# Side-chain recognition between a minibinder and a VbhA domain protein

The target is the antitoxin VbhA domain-containing protein from Cryobacterium.

Target sequence: MVTDYGASTPEEYARRLTALTAASWNGELSGLPMPADTREFAMRHVRGEISMEELIALVKGQALEDLRQERE

Starting minibinder: MSRFLENFIILLLYLGNPNMNGVKVRKKIKELVDVSPDDEEDFYDFLYYFLVKGDEKKAKKILKKIGLSEKQIKEFIKFLKEVIKQ

Structure prediction before any mutation:
Amino acid sequence: MVTDYGASTPEEYARRLTALTAASWNGELSGLPMPADTREFAMRHVRGEISMEELIALVKGQALEDLRQERE
Amino acid sequence: MSRFLENFIILLLYLGNPNMNGVKVRKKIKELVDVSPDDEEDFYDFLYYFLVKGDEKKAKKILKKIGLSEKQIKEFIKFLKEVIKQ
Repeated sequence: MVTDYGASTPEEYARRLTALTAASWNGELSGLPMPADTREFAMRHVRGEISMEELIALVKGQALEDLRQERE
Repeated sequence: MSRFLENFIILLLYLGNPNMNGVKVRKKIKELVDVSPDDEEDFYDFLYYFLVKGDEKKAKKILKKIGLSEKQIKEFIKFLKEVIKQ
């Protein structure tokens, strides 16, 4: 069985996944769990499917929409 | 600063340095900057210009717009560079 690395090399996939896992755990330990949408967008970046620029844009869009709804 | 933005900053820094001490980094960021809800859109723009474009001049201008003093900007940028240096 082969892990689907997407467009990332296996080494880059592993490095990015390590970073995402560490960030997720950091949030859990701080009482601030990573939002599901952020994790999904980050996994696209881990697989090389979106750039850092696209990751920031997606998360920004979702975060600003969530903030707007909190103010209703 | 919202928890959403705080967590995202930490994610981006881990992507730049997977071995960082995230607990210490999170604490230091909270000491160095407090982003109001009205300024969060600008802060995402700061992250883009600083981390993706490498346009430090524009990134600093955004932090000044958010309300950081020149001293605060220098300290924050210096810290971020130290975190992501490999």

Structures and outcomes alike are computed rather than measured, each effect coming from a comparison of predicted interfaces.

## 1. F8Y+R26W+Y48F

Against the starting design, the first template, F8Y+R26W+Y48F is predicted to lose heavily on binding. In the template, F8 rests on target L55, I56 and V59, R26 hydrogen-bonds to target N26 and S30, and Y48 meets target E53. The mutant cannot be placed reliably, so contacts cannot identify the cause.

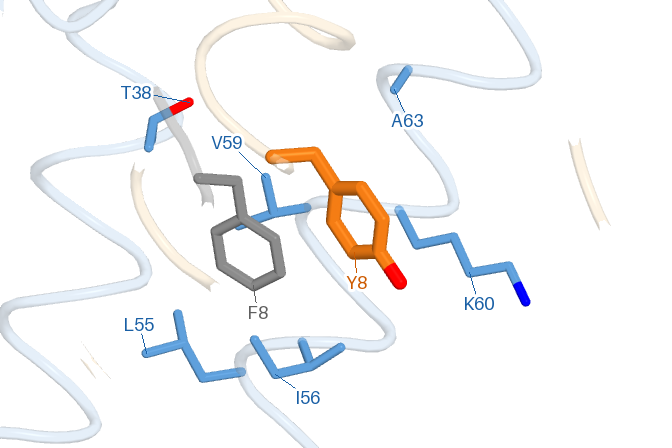
F8Y near target L55, I56 and V59, with the old side chain gray, the new one orange and target residues blue. Here and below, any dashes link polar atoms that lie close in one sampled model; the discussion ignores those that don't recur across predictions.

## 2. E6D+G16N+P18F

Swap in E6D+G16N+P18F and the design ends up a far weaker predicted binder, with no dependable placement. Binder E6 and G16 only graze the target, while P18 lies against target R15 and A19. Removing this proline may loosen its loop.

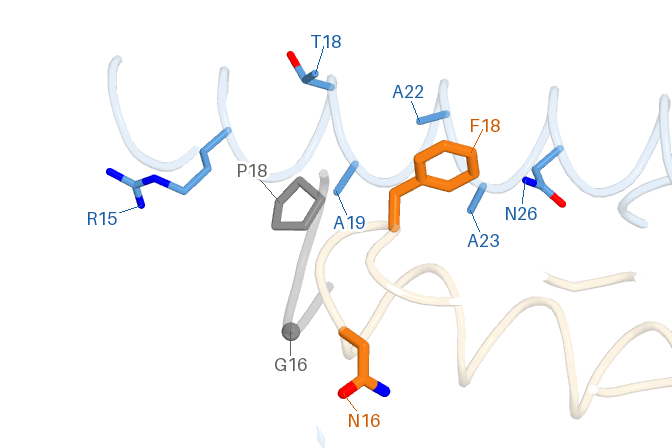
P18F and G16N near target R15, T18 and A19.

## 3. F4L+E41D+L47N

Engineered into the template, F4L+E41D+L47N greatly loosens modelled binding. Binder F4 covers target P35, V59 and A63, but leucine only brushes the last. The shorter D41 loses target K60 and L64, and the binder shifts, perhaps for want of both supports.

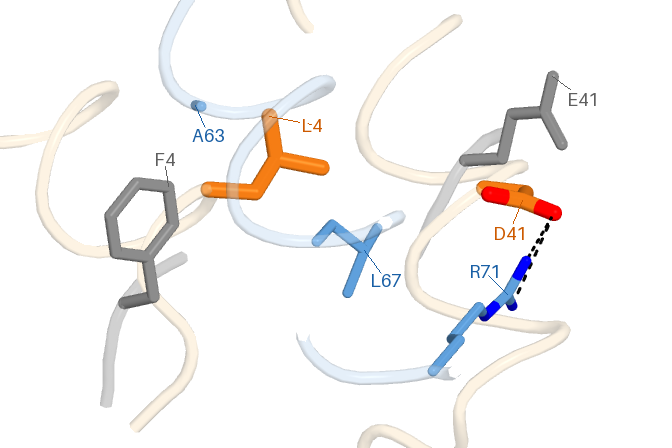
F4L and E41D near target A63, L67 and R71, with the old binder overlaid on the new pose.

## 4. L15M+E41L+Y44I

If the binder undergoes L15M+E41L+Y44I, its complex is expected to form less readily. Methionine keeps leucine's partners and adds target R15 and L20. In binder helix 3, however, L41 loses target K60 and I44 loses target A63, which may outweigh the gain.

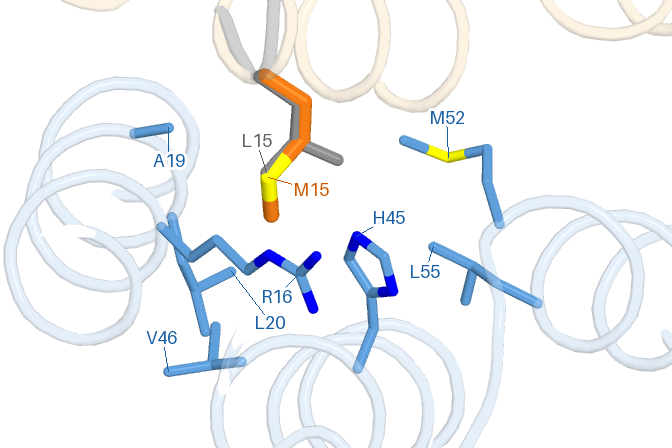
L15M among target R16, A19, L20, H45 and M52.

## 5. R3F+F4Y+E6Y+R26Q

Against the template, R3F+F4Y+E6Y+R26Q loses on predicted binding. F3 spreads onto target P33 and P35, and the Y4 hydroxyl finds target D37 and D66. Q26, though, gives up arginine's hydrogen bonds to target N26 and S30, a plausible cost.

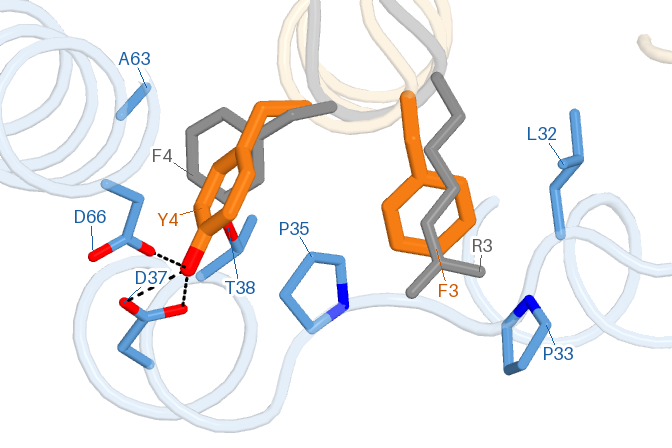
F4Y and R3F near target P33, P35, D37 and D66.

## 6. R3E+F4R+K60R

Swap in R3E+F4R+K60R and the design ends up a stronger predicted binder, becoming the new template. R4 forms salt bridges with target D37 and D66 and a hydrogen bond with target T38, while still lying along target V59 and A63. Arginine seems to suit this site because its aliphatic stem replaces some of phenylalanine's packing and its tip pairs with the acids. Binder E3 keeps target L32 and binder R60 makes no lasting contact, but no mutation is tested alone.

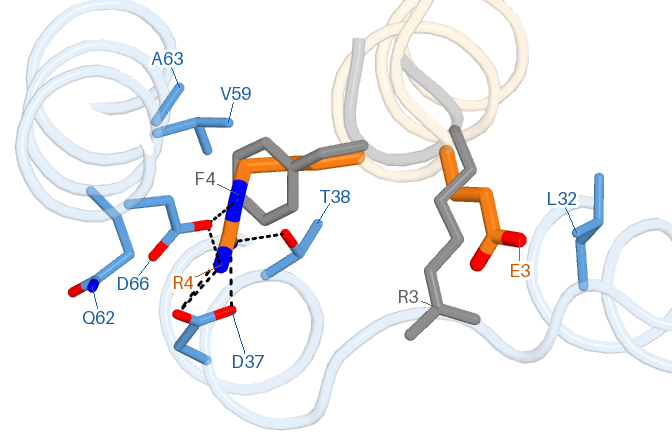
F4R and R3E near target L32, D37, T38 and D66.

## 7. L15E+R26E+Y44I

Built into the new template, L15E+R26E+Y44I sharply loosens computed binding. E15 pairs with target R15 but abandons target R16, H45 and M52, suggesting that a salt bridge poorly replaces nonpolar packing here. E26 retains hydrogen bonds to target N26 and S30, while I44 again loses target A63.

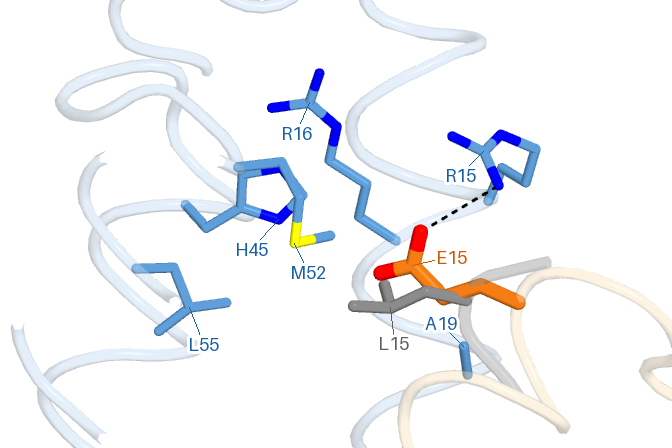
L15E near target R15, A19, H45 and M52.

## 8. R4I+G22I+L47P

With R4I+G22I+L47P, the complex is predicted to form far less readily. I4 loses all of arginine's contacts, position 22 loses its backbone hydrogen bond to target N26, and the binder moves. Proline may also distort binder helix 3.

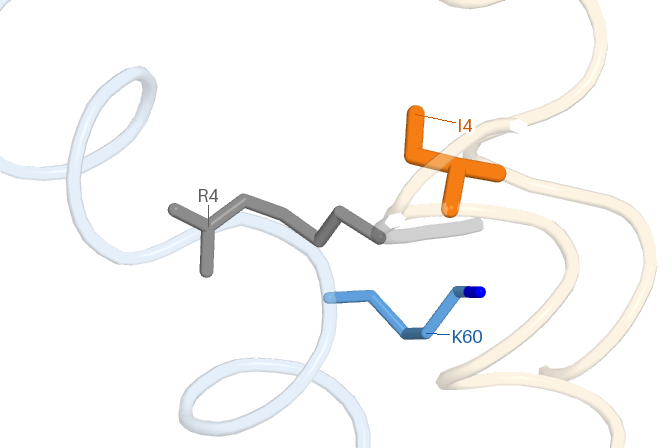
R4I and target K60, with the old binder overlaid on the new pose.

## 9. Y14F+Y48K+L51F

Against the template, Y14F+Y48K+L51F roughly ties on predicted binding and is not kept. Like tyrosine, F14 covers target A19, A22, A23 and N26, so the hydroxyl appears dispensable. K48 loses target I56, perhaps offset by a new salt bridge from binder K53 to target E53.

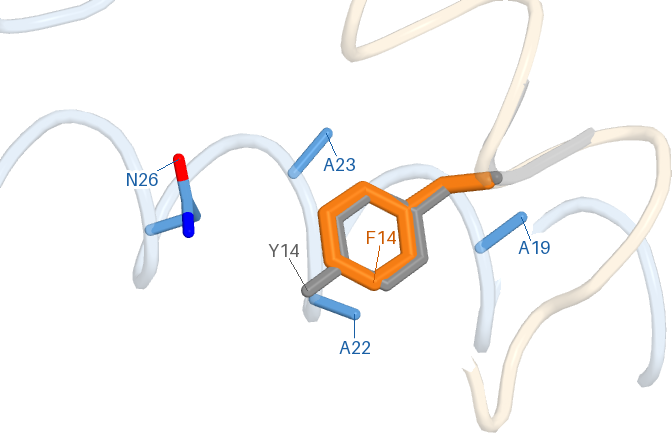
Y14F beside target A19, A22, A23 and N26.

## 10. R4D+N7D+L15M

Swap in R4D+N7D+L15M and the modelled binder ends up weaker. D4 replaces the salt bridges with a negative charge near target D66, probably repelling it. D7, lacking asparagine's amide donor, loses the hydrogen bonds to the backbone of target L32 and P33. M15 keeps leucine's contacts.

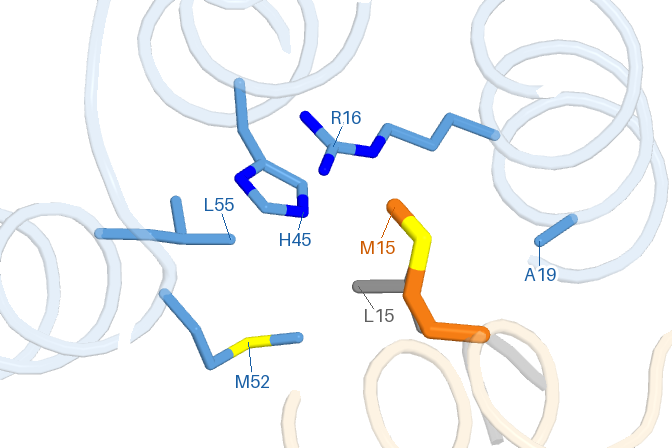
L15M among target R16, A19, H45, M52 and L55.

## 11. F8W+L11Y+G16Y+Y48N

Engineered into the template, F8W+L11Y+G16Y+Y48N greatly loosens predicted binding. W8 and Y11 both reach target A42, and Y16 finds target M52. Yet binder R4 slips off target V59 and A63, and binder N7 loses its bond to target L32. Larger rings in the middle of helix 1 may pry neighbouring contacts apart.

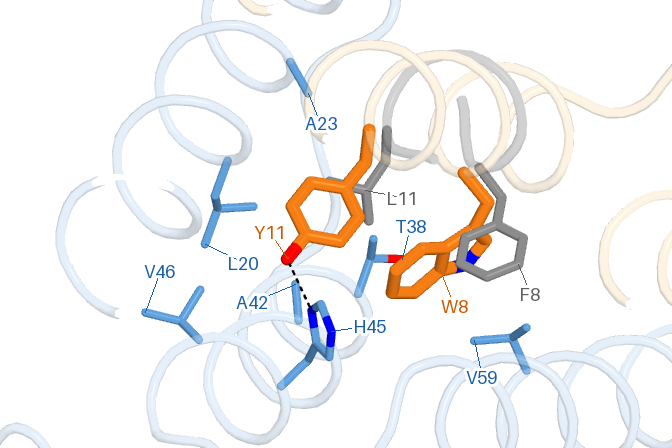
L11Y and F8W near target L20, T38, A42 and H45.

## 12. E6D+F8W+L47M

If the binder undergoes E6D+F8W+L47M, its complex is expected to form much less readily. W8 keeps phenylalanine's partners, and binder N7 trades its bond to target P33 for nearby packing. These modest changes hardly explain the outcome, though tryptophan may be too bulky.

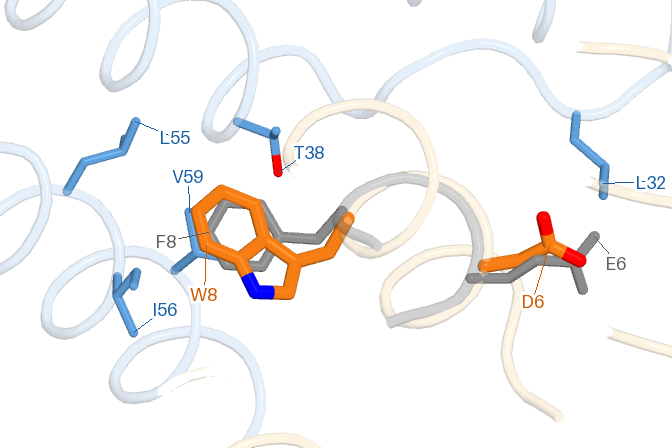
F8W and E6D near target L32, L55, I56 and V59.

## 13. E3D+I10K+R26L+D45Q

Against the template, E3D+I10K+R26L+D45Q loses heavily on computed binding. Leucine cannot reproduce arginine's hydrogen bonds to target N26 and S30, and binder G22 also lets go of target N26, although K10 now bonds to it. Q45 reduces the salt bridge with target K60 to a hydrogen bond. The replacement polar contacts apparently fall short.

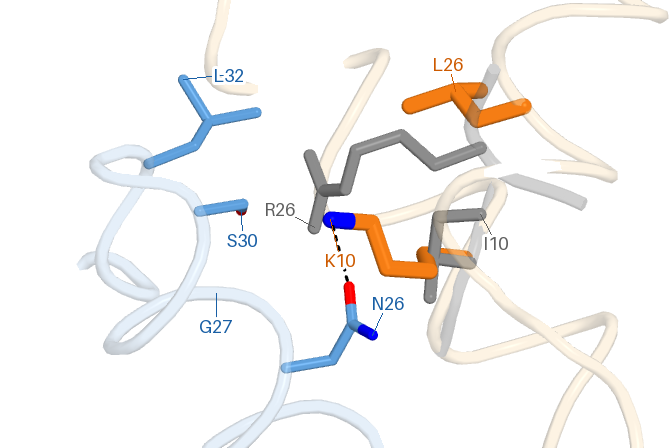
I10K and R26L near target N26, G27, S30 and L32.

## 14. G16F+K30R+E40L+L68M

Swap in G16F+K30R+E40L+L68M and the design ends up a stronger predicted binder, taking over as template. None of the replaced residues holds a stable target contact. Now F16 lies on target M52 and L40 on target A63, while binder P37 gains target L67. R30 only skims target L32, and M68 stays clear. Added nonpolar contact at the rim is a plausible reason, though individual shares are unknown.

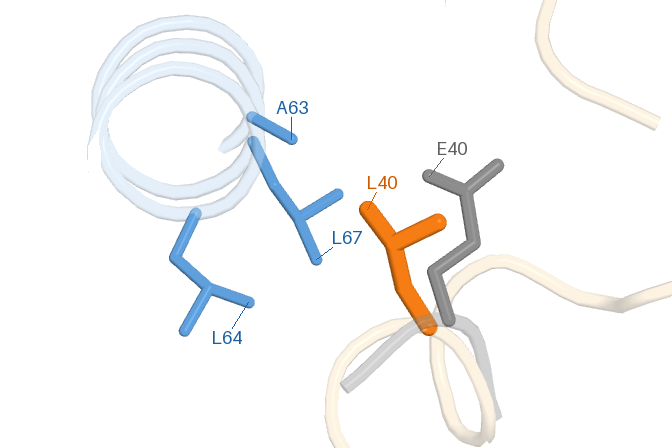
E40L near target A63, L64 and L67.

## 15. I10T+L11Q+Y14D+L15S

Introduced into this template, I10T+L11Q+Y14D+L15S severely loosens modelled binding. Q11 leaves target L20, S15 leaves target R16 and H45, and D14 leaves target A19. New hydrogen bonds from D14 to target A23 and N26 seem unable to replace the hydrophobic face of binder helix 1.

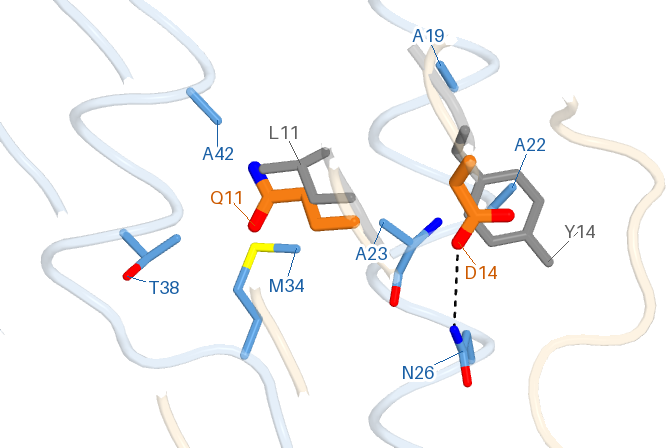
Y14D and L11Q near target A19, A22, A23 and N26.

## 16. R4Y+L15D+V52R

With R4Y+L15D+V52R, the complex is predicted to form far less readily. Y4 hydrogen-bonds to target D66 but forfeits the salt bridges, and D15 loses target R16, A19 and H45. New charge pairs, D15 with target R15 and R52 with target E53, apparently do not compensate.

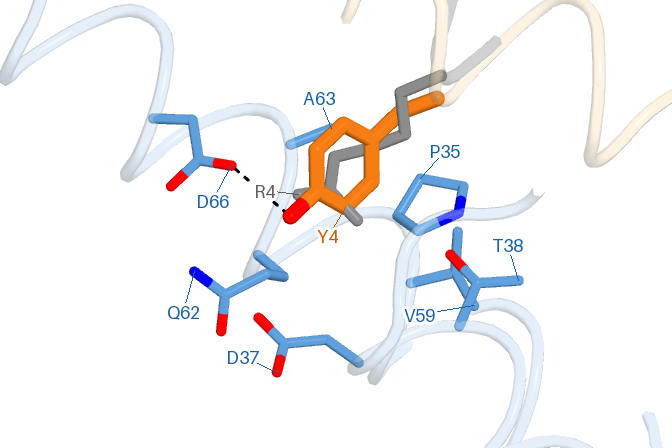
R4Y near target P35, D37, Q62 and D66.

## 17. L11A+L15R+D45S+Y48H

Against the template, L11A+L15R+D45S+Y48H is expected to lose on binding. The smaller A11, S45 and H48 lose target L20, K60 and I56, respectively, which probably contributes. Binder R15 keeps some packing and pairs with target E12, but sits near the like charge of target R16.

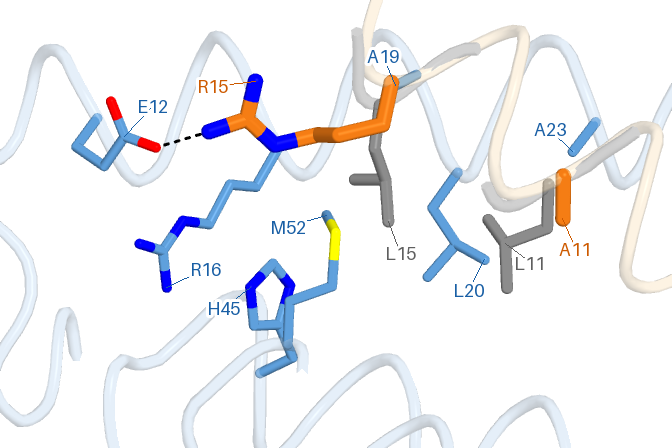
L15R and L11A near target E12, R16, L20 and A23.

## The resulting design

The best design is mutant 14, which carries R3E+F4R+K60R and G16F+K30R+E40L+L68M. It is predicted to bind far better than the start, with a confidently modelled interface.

Final sequence: MSERLENFIILLLYLFNPNMNGVKVRKKIRELVDVSPDDLEDFYDFLYYFLVKGDEKKARKILKKIGMSEKQIKEFIKFLKEVIKQ

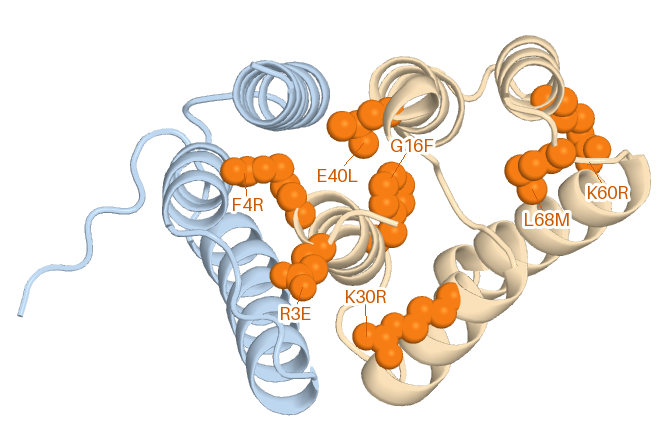
The final complex, with the target pale blue, the binder pale orange and side chains that differ from the start as orange spheres.

## What the target wants from a binder

The predictions favor a hydrophobic face on binder helix 1: F8 against target L55, I56 and V59, leucines at 11 and 15, and an aromatic ring at 14. They also favor arginine at 4, between target D37 and D66, and nonpolar side chains at 16 and 40, over target M52 and A63.

Around this core, the favored designs keep N7 bonded to the backbone of target L32, R26 bonded to target N26 and S30, Y44 across target K60 and A63, and D45 paired with target K60.

They disfavor acidic or aliphatic residues at binder position 4, larger rings at 8, small or polar residues at 11 and 15, and loss of hydrogen bonding at 26. Because every mutant combines several changes, each of these preferences remains an inference.